# Reshaping a minibinder against an Hsp90 activator-like domain

The target is a protein from Micrococcaceae containing an Activator of Hsp90 ATPase homologue 1/2-like C-terminal domain. The site spans helices, strands and loops, and combines aromatic side chains and methionines with several acidic and polar residues.

Target sequence: MTEVSKELIDNGLVISASFKAPRELVFRAHSESDLISQWWGPEGFPVNNSTMDFRVGGEWLYSMRSDESGEEFWSKAVYHEIVVPEKIVWTDAFCDAEGNVNTDMPQGKATVTFTEADGVTTARTEIHYPDNAQRDTVVQMGMLEGMTMTLNQLEGLLAKLQG

Starting minibinder, 86 residues: MTKDELIILITAIIYLAEMRNGKYEKLYEELKKLLKKLKNGEISVEESFEEMKKLIEKHGLKYDDEEKYGMAVIFPGSKKPIPFPP

Computed backbone of the complex, before any changes:
């Protein structure tokens, strides 16, 4: 089980986790549709649809489907910066199946960086919102718990890929 | 619980209800009306919190009063609402 660090910052938050895996593999787990689909959906809500155009200006349109009810939830990431294998910057928003963003819902701008030392890769994700109230609302919706769960699933995937 | 904290909680529930494809449209509307009254000072923080709990229970949701941060409201048919990364 990976140790997940969580810190609130002004208008944002930082979530960090470390993995016994090469940086290039952790980067692939974020950037390849078939890999990210195996861990991004928290337990009980696996990724069901995934269409990824992993390039600056490209989009990742994906859904998570409840195992219990069959209900499907759609989101879209828009990539703003990609530095292989070091950094990804994106915005993520709730949307419909056609990728029409729900502008009434909160949106975050995320930066993940990958650094490797002694066979361990640290993924540090910094997320910014327009203000602390929107940050607190997203936390109240369960975002920290969900990211912790998915990062533990990523640890499992990375172990599998190396086994 | 402060007024600002309750506003955040009610707003979070409103967003979670909106995500459910109209299944909780009545709850969504009721919570929006409650939020407006709270923001305008028409009802106290304590009255607003009790009314919020009453409304969510009417629609089959559970409030977990042991959660300080994160997902204090549990929707039927799911152990947790979908957490969404940014």
């Amino acid at each position: 089980m990976t140790e997940v660090s969580k810190e609130l910052i002004d208008n944002g938050l930082v979530i960090s986790a470390s993995f016994k895996a090469p940086r290039e593999l952790v980067f692939r787990a974020h950037s390849e549709s078939d890999l990210i689909s195996q861990w991004w959906g928290p337990e009980g809500f696996p990724v069901n649809n995934s269409t990824m155009d992993f390039r600056v200006g490209g989009e990742w349109l994906y859904s998570m489907r409840s195992d219990e009810s069959g209900e499907e939830f759609w989101s879209k990431a828009v990539y703003h910066e990609i530095v292989v294998p070091e950094k990804i910057v994106w915005t993520d928003a709730f949307c419909d199946a056609e990728g029409n963003v729900n502008t009434d819902m909160p949106q975050g701008k995320a930066t993940v960086t990958f650094t490797e030392a002694d066979g361990v890769t640290t993924a540090r994700t910094e997320i910014h919102y327009p203000d602390n109230a929107q940050r607190d609302t997203v936390v109240q919706m369960g975002m920290l718990e969900g990211m912790t769960m998915t990062l533990n699933q990523l640890e499992g995937l990375l172990a599998k890929l190396q086994g | 619980m402060t007024k600002d904290e309750l506003i955040i909680l009610i707003t979070a529930i409103i967003y979670l209800a909106e995500m459910r494809n109209g299944k909780y449209e009545k709850l969504y509307e009721e919570l929006k009306k409650l939020l407006k009254k709270l923001k305008n000072g028409e009802i106290s923080v304590e009255e607003s919190f009790e009314e919020m709990k009453k409304l969510i229970e009417k629609h089959g949701l559970k409030y977990d009063d042991e959660e300080k941060y994160g997902m204090a409201v549990i929707f039927p048919g799911s152990k947790k609402p979908i957490p969404f990364p940014p």

The binder meets this site with its first helix and a long C-terminal loop. All structures and outcomes here are model predictions, so experiments might show something different. Each variant adds its swaps to the working design, meaning the best design so far, and is compared with it. Target residues are always labelled as such; all others belong to the binder.

## 1. Y15F+L16F+K79T+I82L

Y15F+L16F+K79T+I82L is likely a wash for predicted binding. In the first helix, Phe15 keeps the tyrosine's contacts and Phe16 still meets target Met141. In the loop, Leu82 stays against target Phe45 and Phe73, while Thr79 adds hydrogen bonds to target Glu68. The hydrophobic contacts are largely conserved, which may explain the tie. The starting design stays.

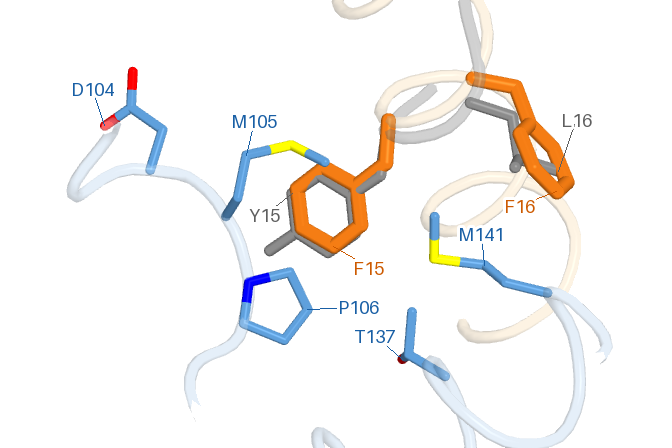
Y15F+L16F beside target Met105, Pro106 and Met141, with old side chains gray, new ones orange and target residues blue. The close-ups each come from a single predicted structure, whose polar contacts are dashed; some don't hold up in repeat predictions, and the text doesn't count them.

## 2. S78M+P85F

On a quick pass, S78M+P85F seems binding-neutral in the model. Met78 trades a backbone hydrogen bond to target Glu68 for contact with target Phe45. Near the chain's end, Phe85 keeps target Trp40 as a neighbor and also reaches target Met147. The added nonpolar contact may only offset the lost bond, and the variant is not adopted.

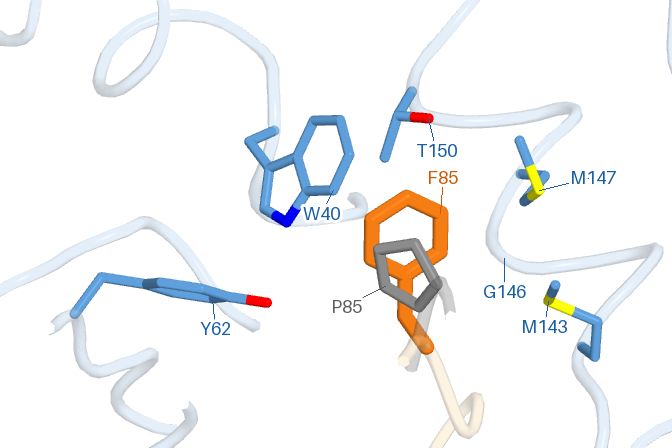
P85F beside target Trp40, Met143 and Met147.

## 3. L16M+M71P+S78M+P85F

The L16M+M71P+S78M+P85F variant should, by prediction, bind more tightly than the working design. Where Pro85 met only target Trp40, Phe85 settles among target Trp40, Met143, Gly146, Met147 and Thr150, a largely nonpolar pocket suited to an aromatic ring. Met78 rests on target Phe73, Met16 stays on target Met141, and Pro71 exchanges the methionine's packing for a backbone hydrogen bond to target Gln140.

Only L16M+M71P separates this from variant 2, so at least one of them matters, perhaps because proline shapes the loop and helps seat Phe85. All four swaps are carried forward.

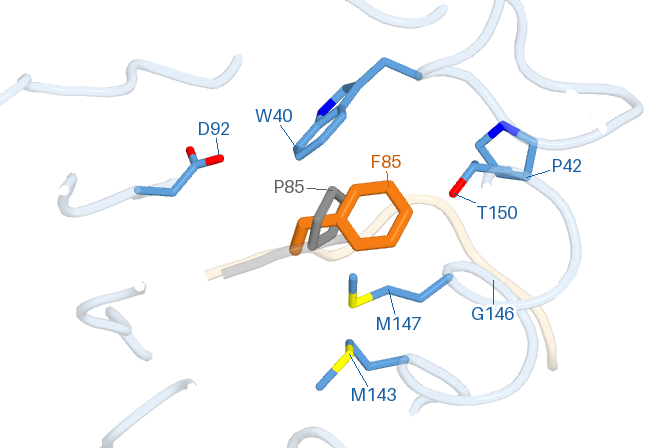
P85F among target Trp40, Met143, Gly146, Met147 and Thr150.

## 4. I8V+E18H+K80T+F84D

When I8V+E18H+K80T+F84D is introduced, predicted binding weakens. Phe84 lay against target Phe94, whereas Asp84 puts a charge beside target Trp40 and Met147, where shedding water is probably costly. His18 lacks the glutamate's hydrogen bond to target Asn102, Val8 no longer reaches target Gln140, and position 80 moves from target Gly142 to Met149. Any of these could contribute, and none is kept.

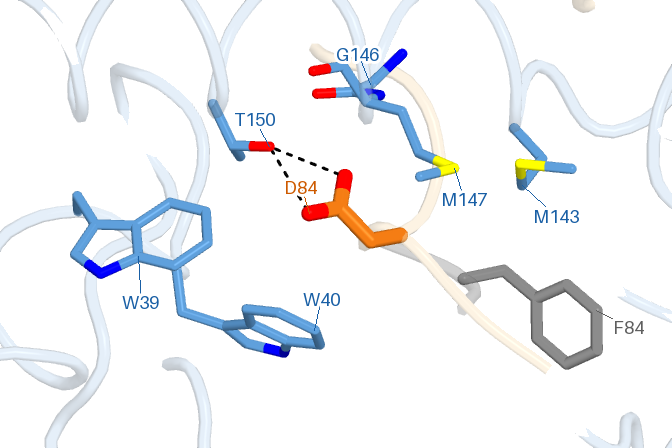
F84D near target Trp40 and Met147, with the old binder laid onto the new pose.

## 5. I8A+E18L+M78R+I82A

For I8A+E18L+M78R+I82A, the model expects binding to fall. The short Ala8 keeps target Asp136 but loses target Gln140, and Leu18 gives up target Asn102 and Met105. Arg78 leaves target Phe73 for Phe45, which Ala82 also touches. A looser hold by the first helix is one plausible cause. The working design stands.

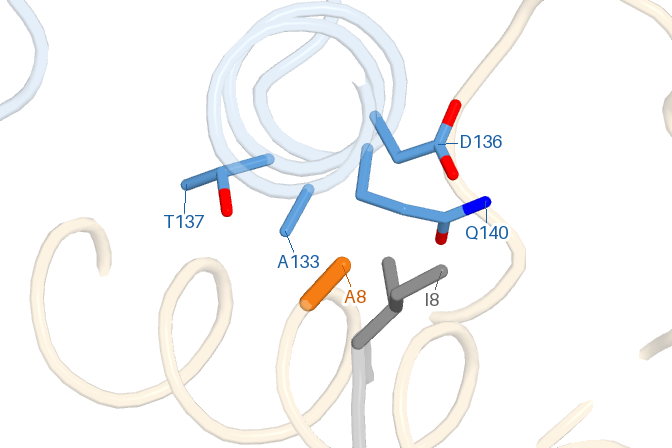
I8A beside target Asp136, Thr137 and Gln140.

## 6. E18M+Y28E+I82P

Judged against the working design, E18M+Y28E+I82P confers essentially no change in predicted binding. Met18 loses the hydrogen bond to target Asn102 but stays on target Met105 and removes a negative charge near target Asp104, possibly an even trade. Pro82 firms up a glancing contact with target Met141 and Gly142, while position 28, in the second helix, stays off the interface. The variant is set aside.

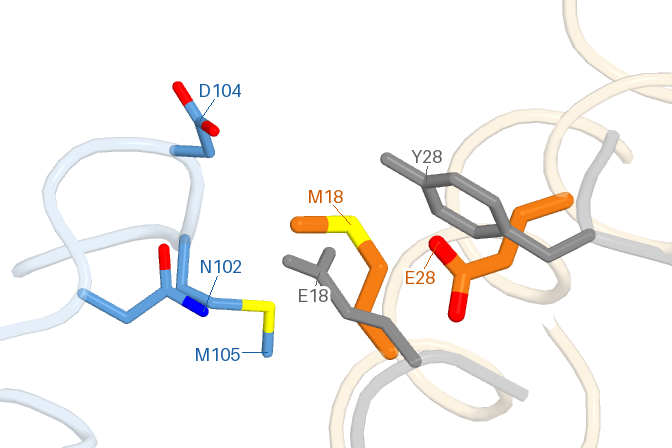
E18M+Y28E, shown with target Asn102, Asp104 and Met105.

## 7. E18K+I74T+M78S+F85S

E18K+I74T+M78S+F85S is likely a major setback for computed binding. Ser85 vacates the pocket around target Trp40 and Met147, and Ser78 lets go of target Phe73. Small polar side chains cannot cover these nonpolar surfaces, which probably explains much of the loss. Lys18 also drops the bond to target Asn102, while position 74 has no steady contact either way. Nothing is kept.

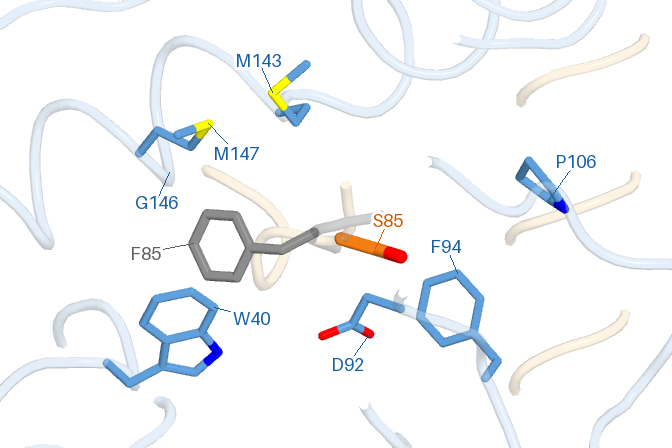
F85S with target Trp40, Asp92 and Met147.

## 8. I8K+L9H+F85M

At a glance, I8K+L9H+F85M seems to hurt predicted binding badly. Lys8 gains a salt bridge to target Asp136 and His9 a hydrogen bond to target Gln140, but Met85 only brushes target Trp40, Met147 and other nearby residues. This suggests that position 85 needs the shape of a ring as well as hydrophobicity, although the helix swaps may share the blame. The variant is dropped.

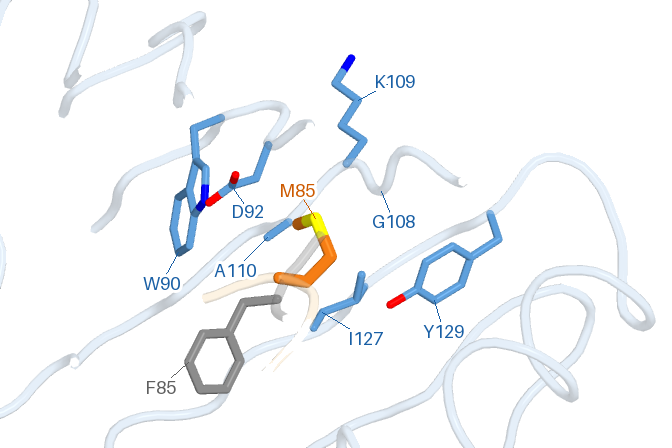
F85M near target Trp90, Asp92 and Tyr129.

## 9. E67P+A72K+K80G

The E67P+A72K+K80G variant is expected to bind more tightly than the working design. Pro67 makes no steady target contact, and Gly80 gives up the lysine's contact with target Gly142. The backbone hydrogen bond to target Gln140 passes from Pro71 to Lys72, and Pro71 now lies against target Met141 and Gly142. These contacts do not clearly explain the gain, though proline and glycine may favor a better-fitting loop shape. All three swaps join the working design.

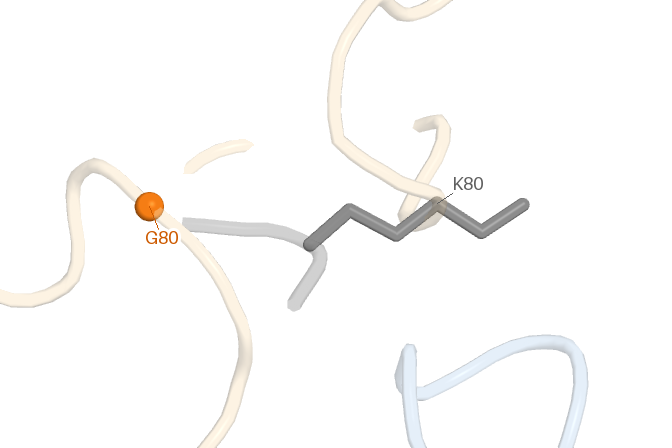
K80G, with the old binder laid onto the new pose and no target residue close enough to draw.

## 10. E18H+R20L

With E18H+R20L in the working design, modelled binding is weakened. His18 retains the hydrogen bond to target Asn102 and the contact with target Met105. Leu20 still touches target Glu71 and Phe73 but cannot form the arginine's salt bridge to that glutamate. The lost charge pair is the likelier cause, though neither swap is tested alone. Both are discarded.

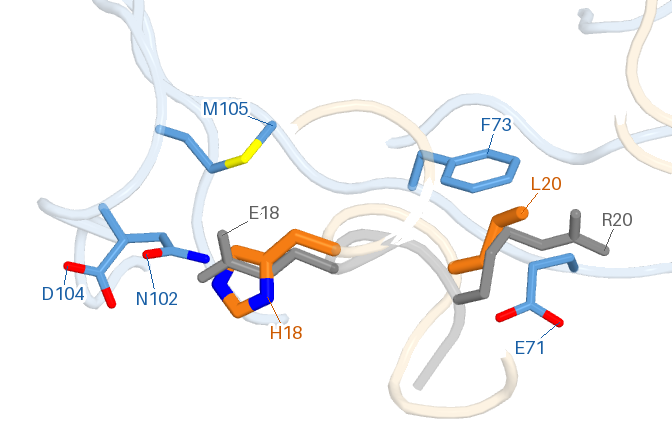
E18H+R20L with target Glu71, Phe73, Asn102 and Met105.

## 11. Y15R+M78D+P81E+I82E

For Y15R+M78D+P81E+I82E, the model expects binding to fall steeply. Arg15 loses target Pro106 and Thr137, Asp78 leaves target Phe45 and Phe73, Glu81 loses its hold on the target helix, and Glu82 comes off target Met141. The whole binder shifts, and the Arg20 salt bridge breaks. Charged groups appear to be poor substitutes at these largely nonpolar contacts, and none is retained.

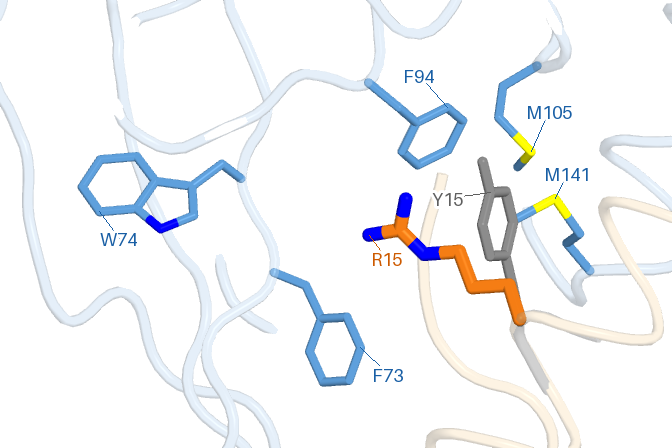
Y15R near target Met105 and Met141, with the old binder laid onto the new pose.

## 12. I8L+I82E

Compared with the working design, I8L+I82E confers greatly diminished predicted binding. The model cannot place the binder reliably, so the new contacts are unknown. Ile8 sat against target Asp136 and Thr137, and Ile82 against target Met141. Glu82 also appears in variant 11, making a charge at this nonpolar spot the main suspect without clearing Leu8. Both isoleucines stay.

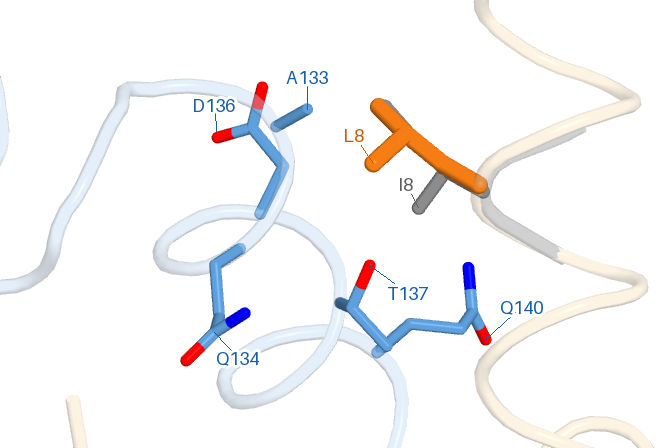
I8L near target Asp136 and Thr137, with the variant laid onto the earlier design's pose.

## 13. Y15F+R20K+K72D+P86D

Y15F+R20K+K72D+P86D is likely a severe setback, according to the model. No trustworthy arrangement of the complex emerges, so contacts cannot explain it. Phe15 was tolerated in variant 1 and Lys20 keeps a positive charge, which points tentatively to the aspartates. One reverses the charge where the backbone bonded to target Gln140, and the other replaces a proline resting on target Trp90. The working design is unchanged.

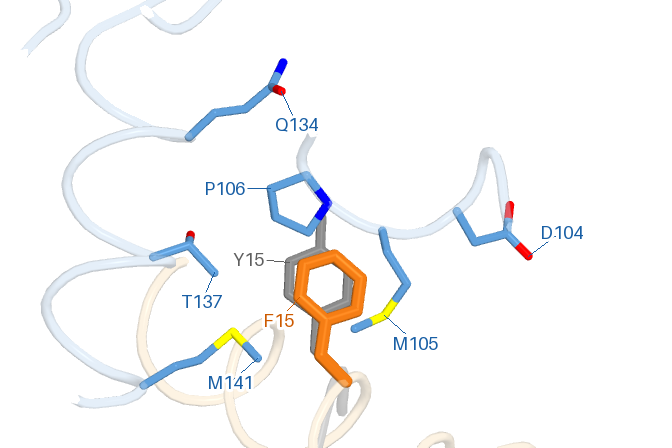
Y15F with target Asp104, Met105, Pro106 and Met141.

## 14. A12V+K72H+K79P+F84M

On a quick look, A12V+K72H+K79P+F84M seems to hurt modelled binding greatly. Again the binder's placement is too uncertain to interpret. Valine might crowd the spot where Ala12 met target Gln140, Met84 removes a ring from target Phe94 and Met141, and His72 or Pro79 could disturb the loop. These remain guesses, and no swap is kept.

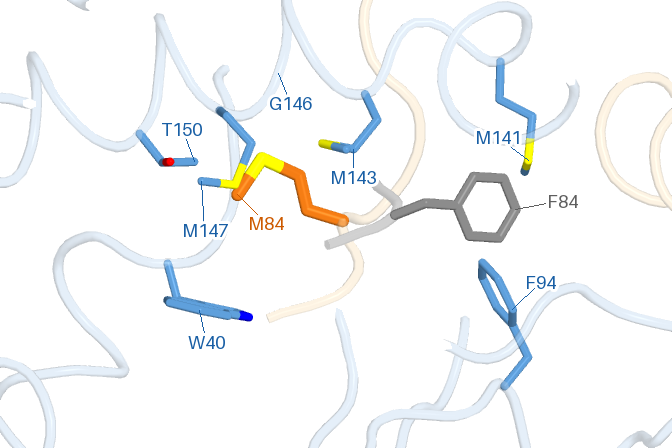
F84M with target Trp40, Phe94 and Met141.

## 15. L9A+G70T+P83V

The L9A+G70T+P83V variant is predicted to bind less tightly than the working design. Ala9 keeps little of the leucine's contact with target Gln140, and Val83 leaves target Phe45 and Met64 for target Pro42, Gly146 and Met147. Thr70 gains hydrogen bonds to target Glu145, but Lys72 loses its bond to target Gln140. The new polar contacts apparently do not repay these changes, so the variant is dropped.

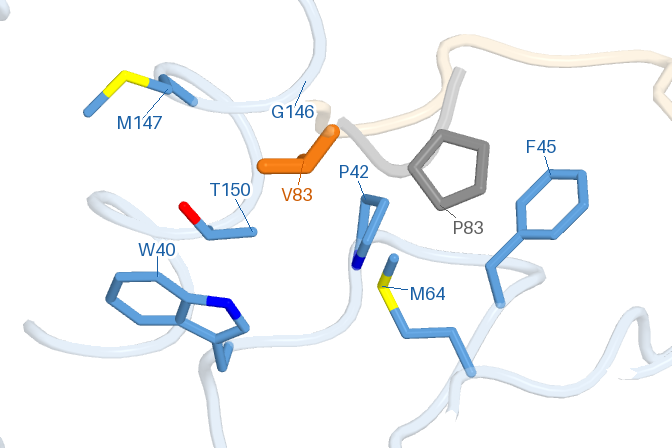
P83V among target Pro42, Phe45, Met64 and Met147.

## 16. K39E+I82P

When K39E+I82P enters the working design, predicted binding improves. Position 82 moves from target Met141 to Gly142, where the lack of a side chain lets a proline ring approach closely. Elsewhere, Tyr15 gains a hydrogen bond to the backbone of target Asp104, Tyr69 meets target Glu145, and Phe84 reaches target Phe73.

Position 39, in the second helix, has no steady target contact, so loop stiffening by Pro82 is a tempting explanation. Yet variant 6 included I82P and only tied, so any benefit seems to depend on the surrounding sequence. Both swaps are carried forward.

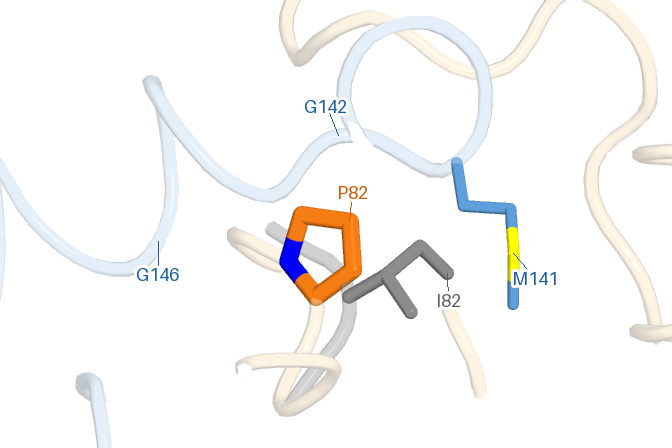
I82P beside target Met141, Gly142 and Gly146.

## 17. Y69K+P81Y

For Y69K+P81Y, the model expects binding to drop sharply. Lys69 loses the tyrosine's contact with target Glu145 and forms no salt bridge despite the opposite charges. Tyr81 keeps target Met149 and adds target Glu145, but the Tyr15 hydrogen bond and the contact of Phe84 with target Phe73 both vanish. Removing a proline may unsettle the loop more than the extra contact can offset. Neither swap is kept.

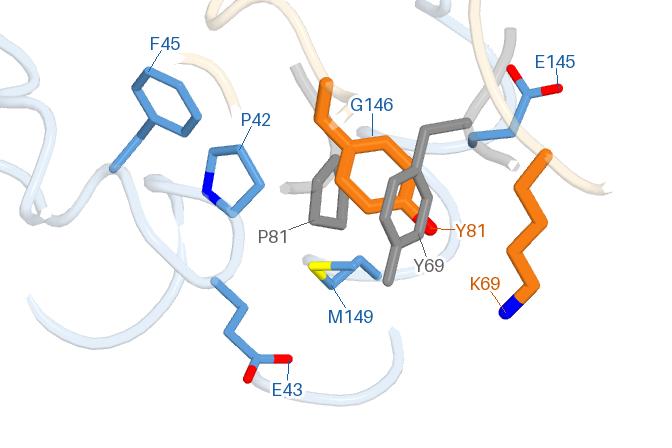
Y69K+P81Y with target Glu145, Gly146 and Met149.

## 18. R20K+G77N+M78A

Judged against the working design, R20K+G77N+M78A confers much weaker computed binding. Lys20 preserves the salt bridge to target Glu71, though not the arginine's packing. Asn77 trades the glycine's backbone hydrogen bond to target Ser66 for contact with target Glu68, and Ala78 no longer reaches target Phe45 or Phe73. This stretch of loop has probably lost its anchors, and the variant is not adopted.

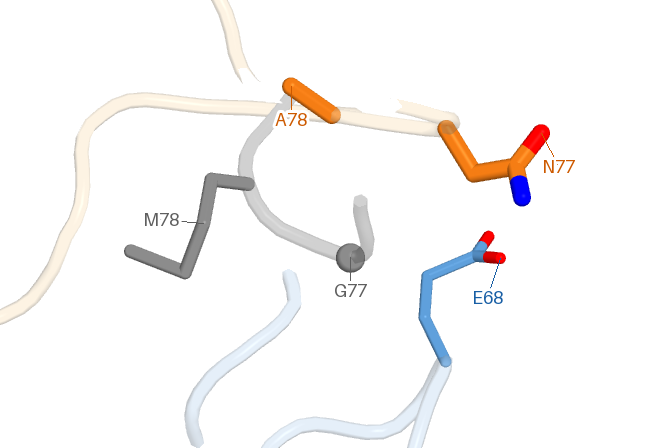
G77N+M78A near target Glu68, with the old binder laid onto the new pose.

## The final design

The best design is variant 16, which is predicted to bind far better than the start, with a confidently modelled interface. It carries L16M+K39E+E67P+M71P+A72K+S78M+K80G+I82P+P85F.

Final sequence: MTKDELIILITAIIYMAEMRNGKYEKLYEELKKLLKKLENGEISVEESFEEMKKLIEKHGLKYDDEPKYGPKVIFPGMKGPPPFFP

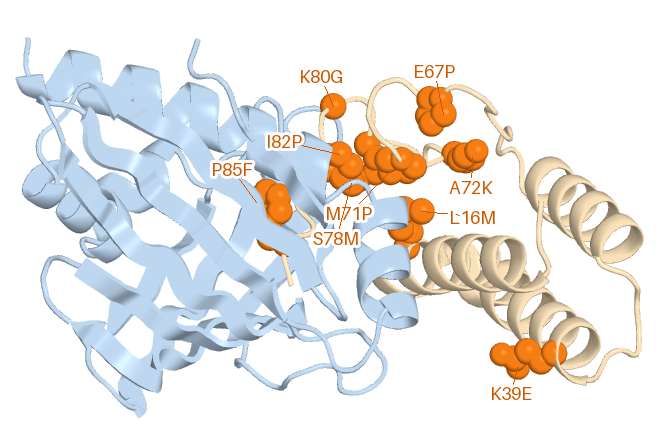
The final complex, with the target pale blue, the binder pale orange and side chains that differ from the start as orange spheres.

## What this target wants from a binder

Because the swaps come in groups, preferences at single positions are inferences. Along the first helix, the predictions favor Ile8, Leu9 and a small Ala12 against target Asp136, Thr137 and Gln140. They favor an aromatic residue at 15 and hydrophobic ones at 16 and 19, together covering target Met105 and Met141, with Arg20 paired to target Glu71. Position 18 appears to accept glutamate or methionine.

In the loop, they favor phenylalanine at 85 for the pocket at target Trp40 and Met147, another at 84 against target Phe94, and a long nonpolar side chain at 78 across target Phe45 and Phe73. Tyr69, prolines at 71 and 81 to 83, and glycines at 77 and 80 seem to help hold these anchors in place.

The predictions disfavor shrinking residue 78 or 85, removing the rings at 84 and 85, and placing acidic side chains at 78, 81, 82 or 84. Added hydrogen bonds and salt bridges do not rescue the variants that give up the nonpolar fit.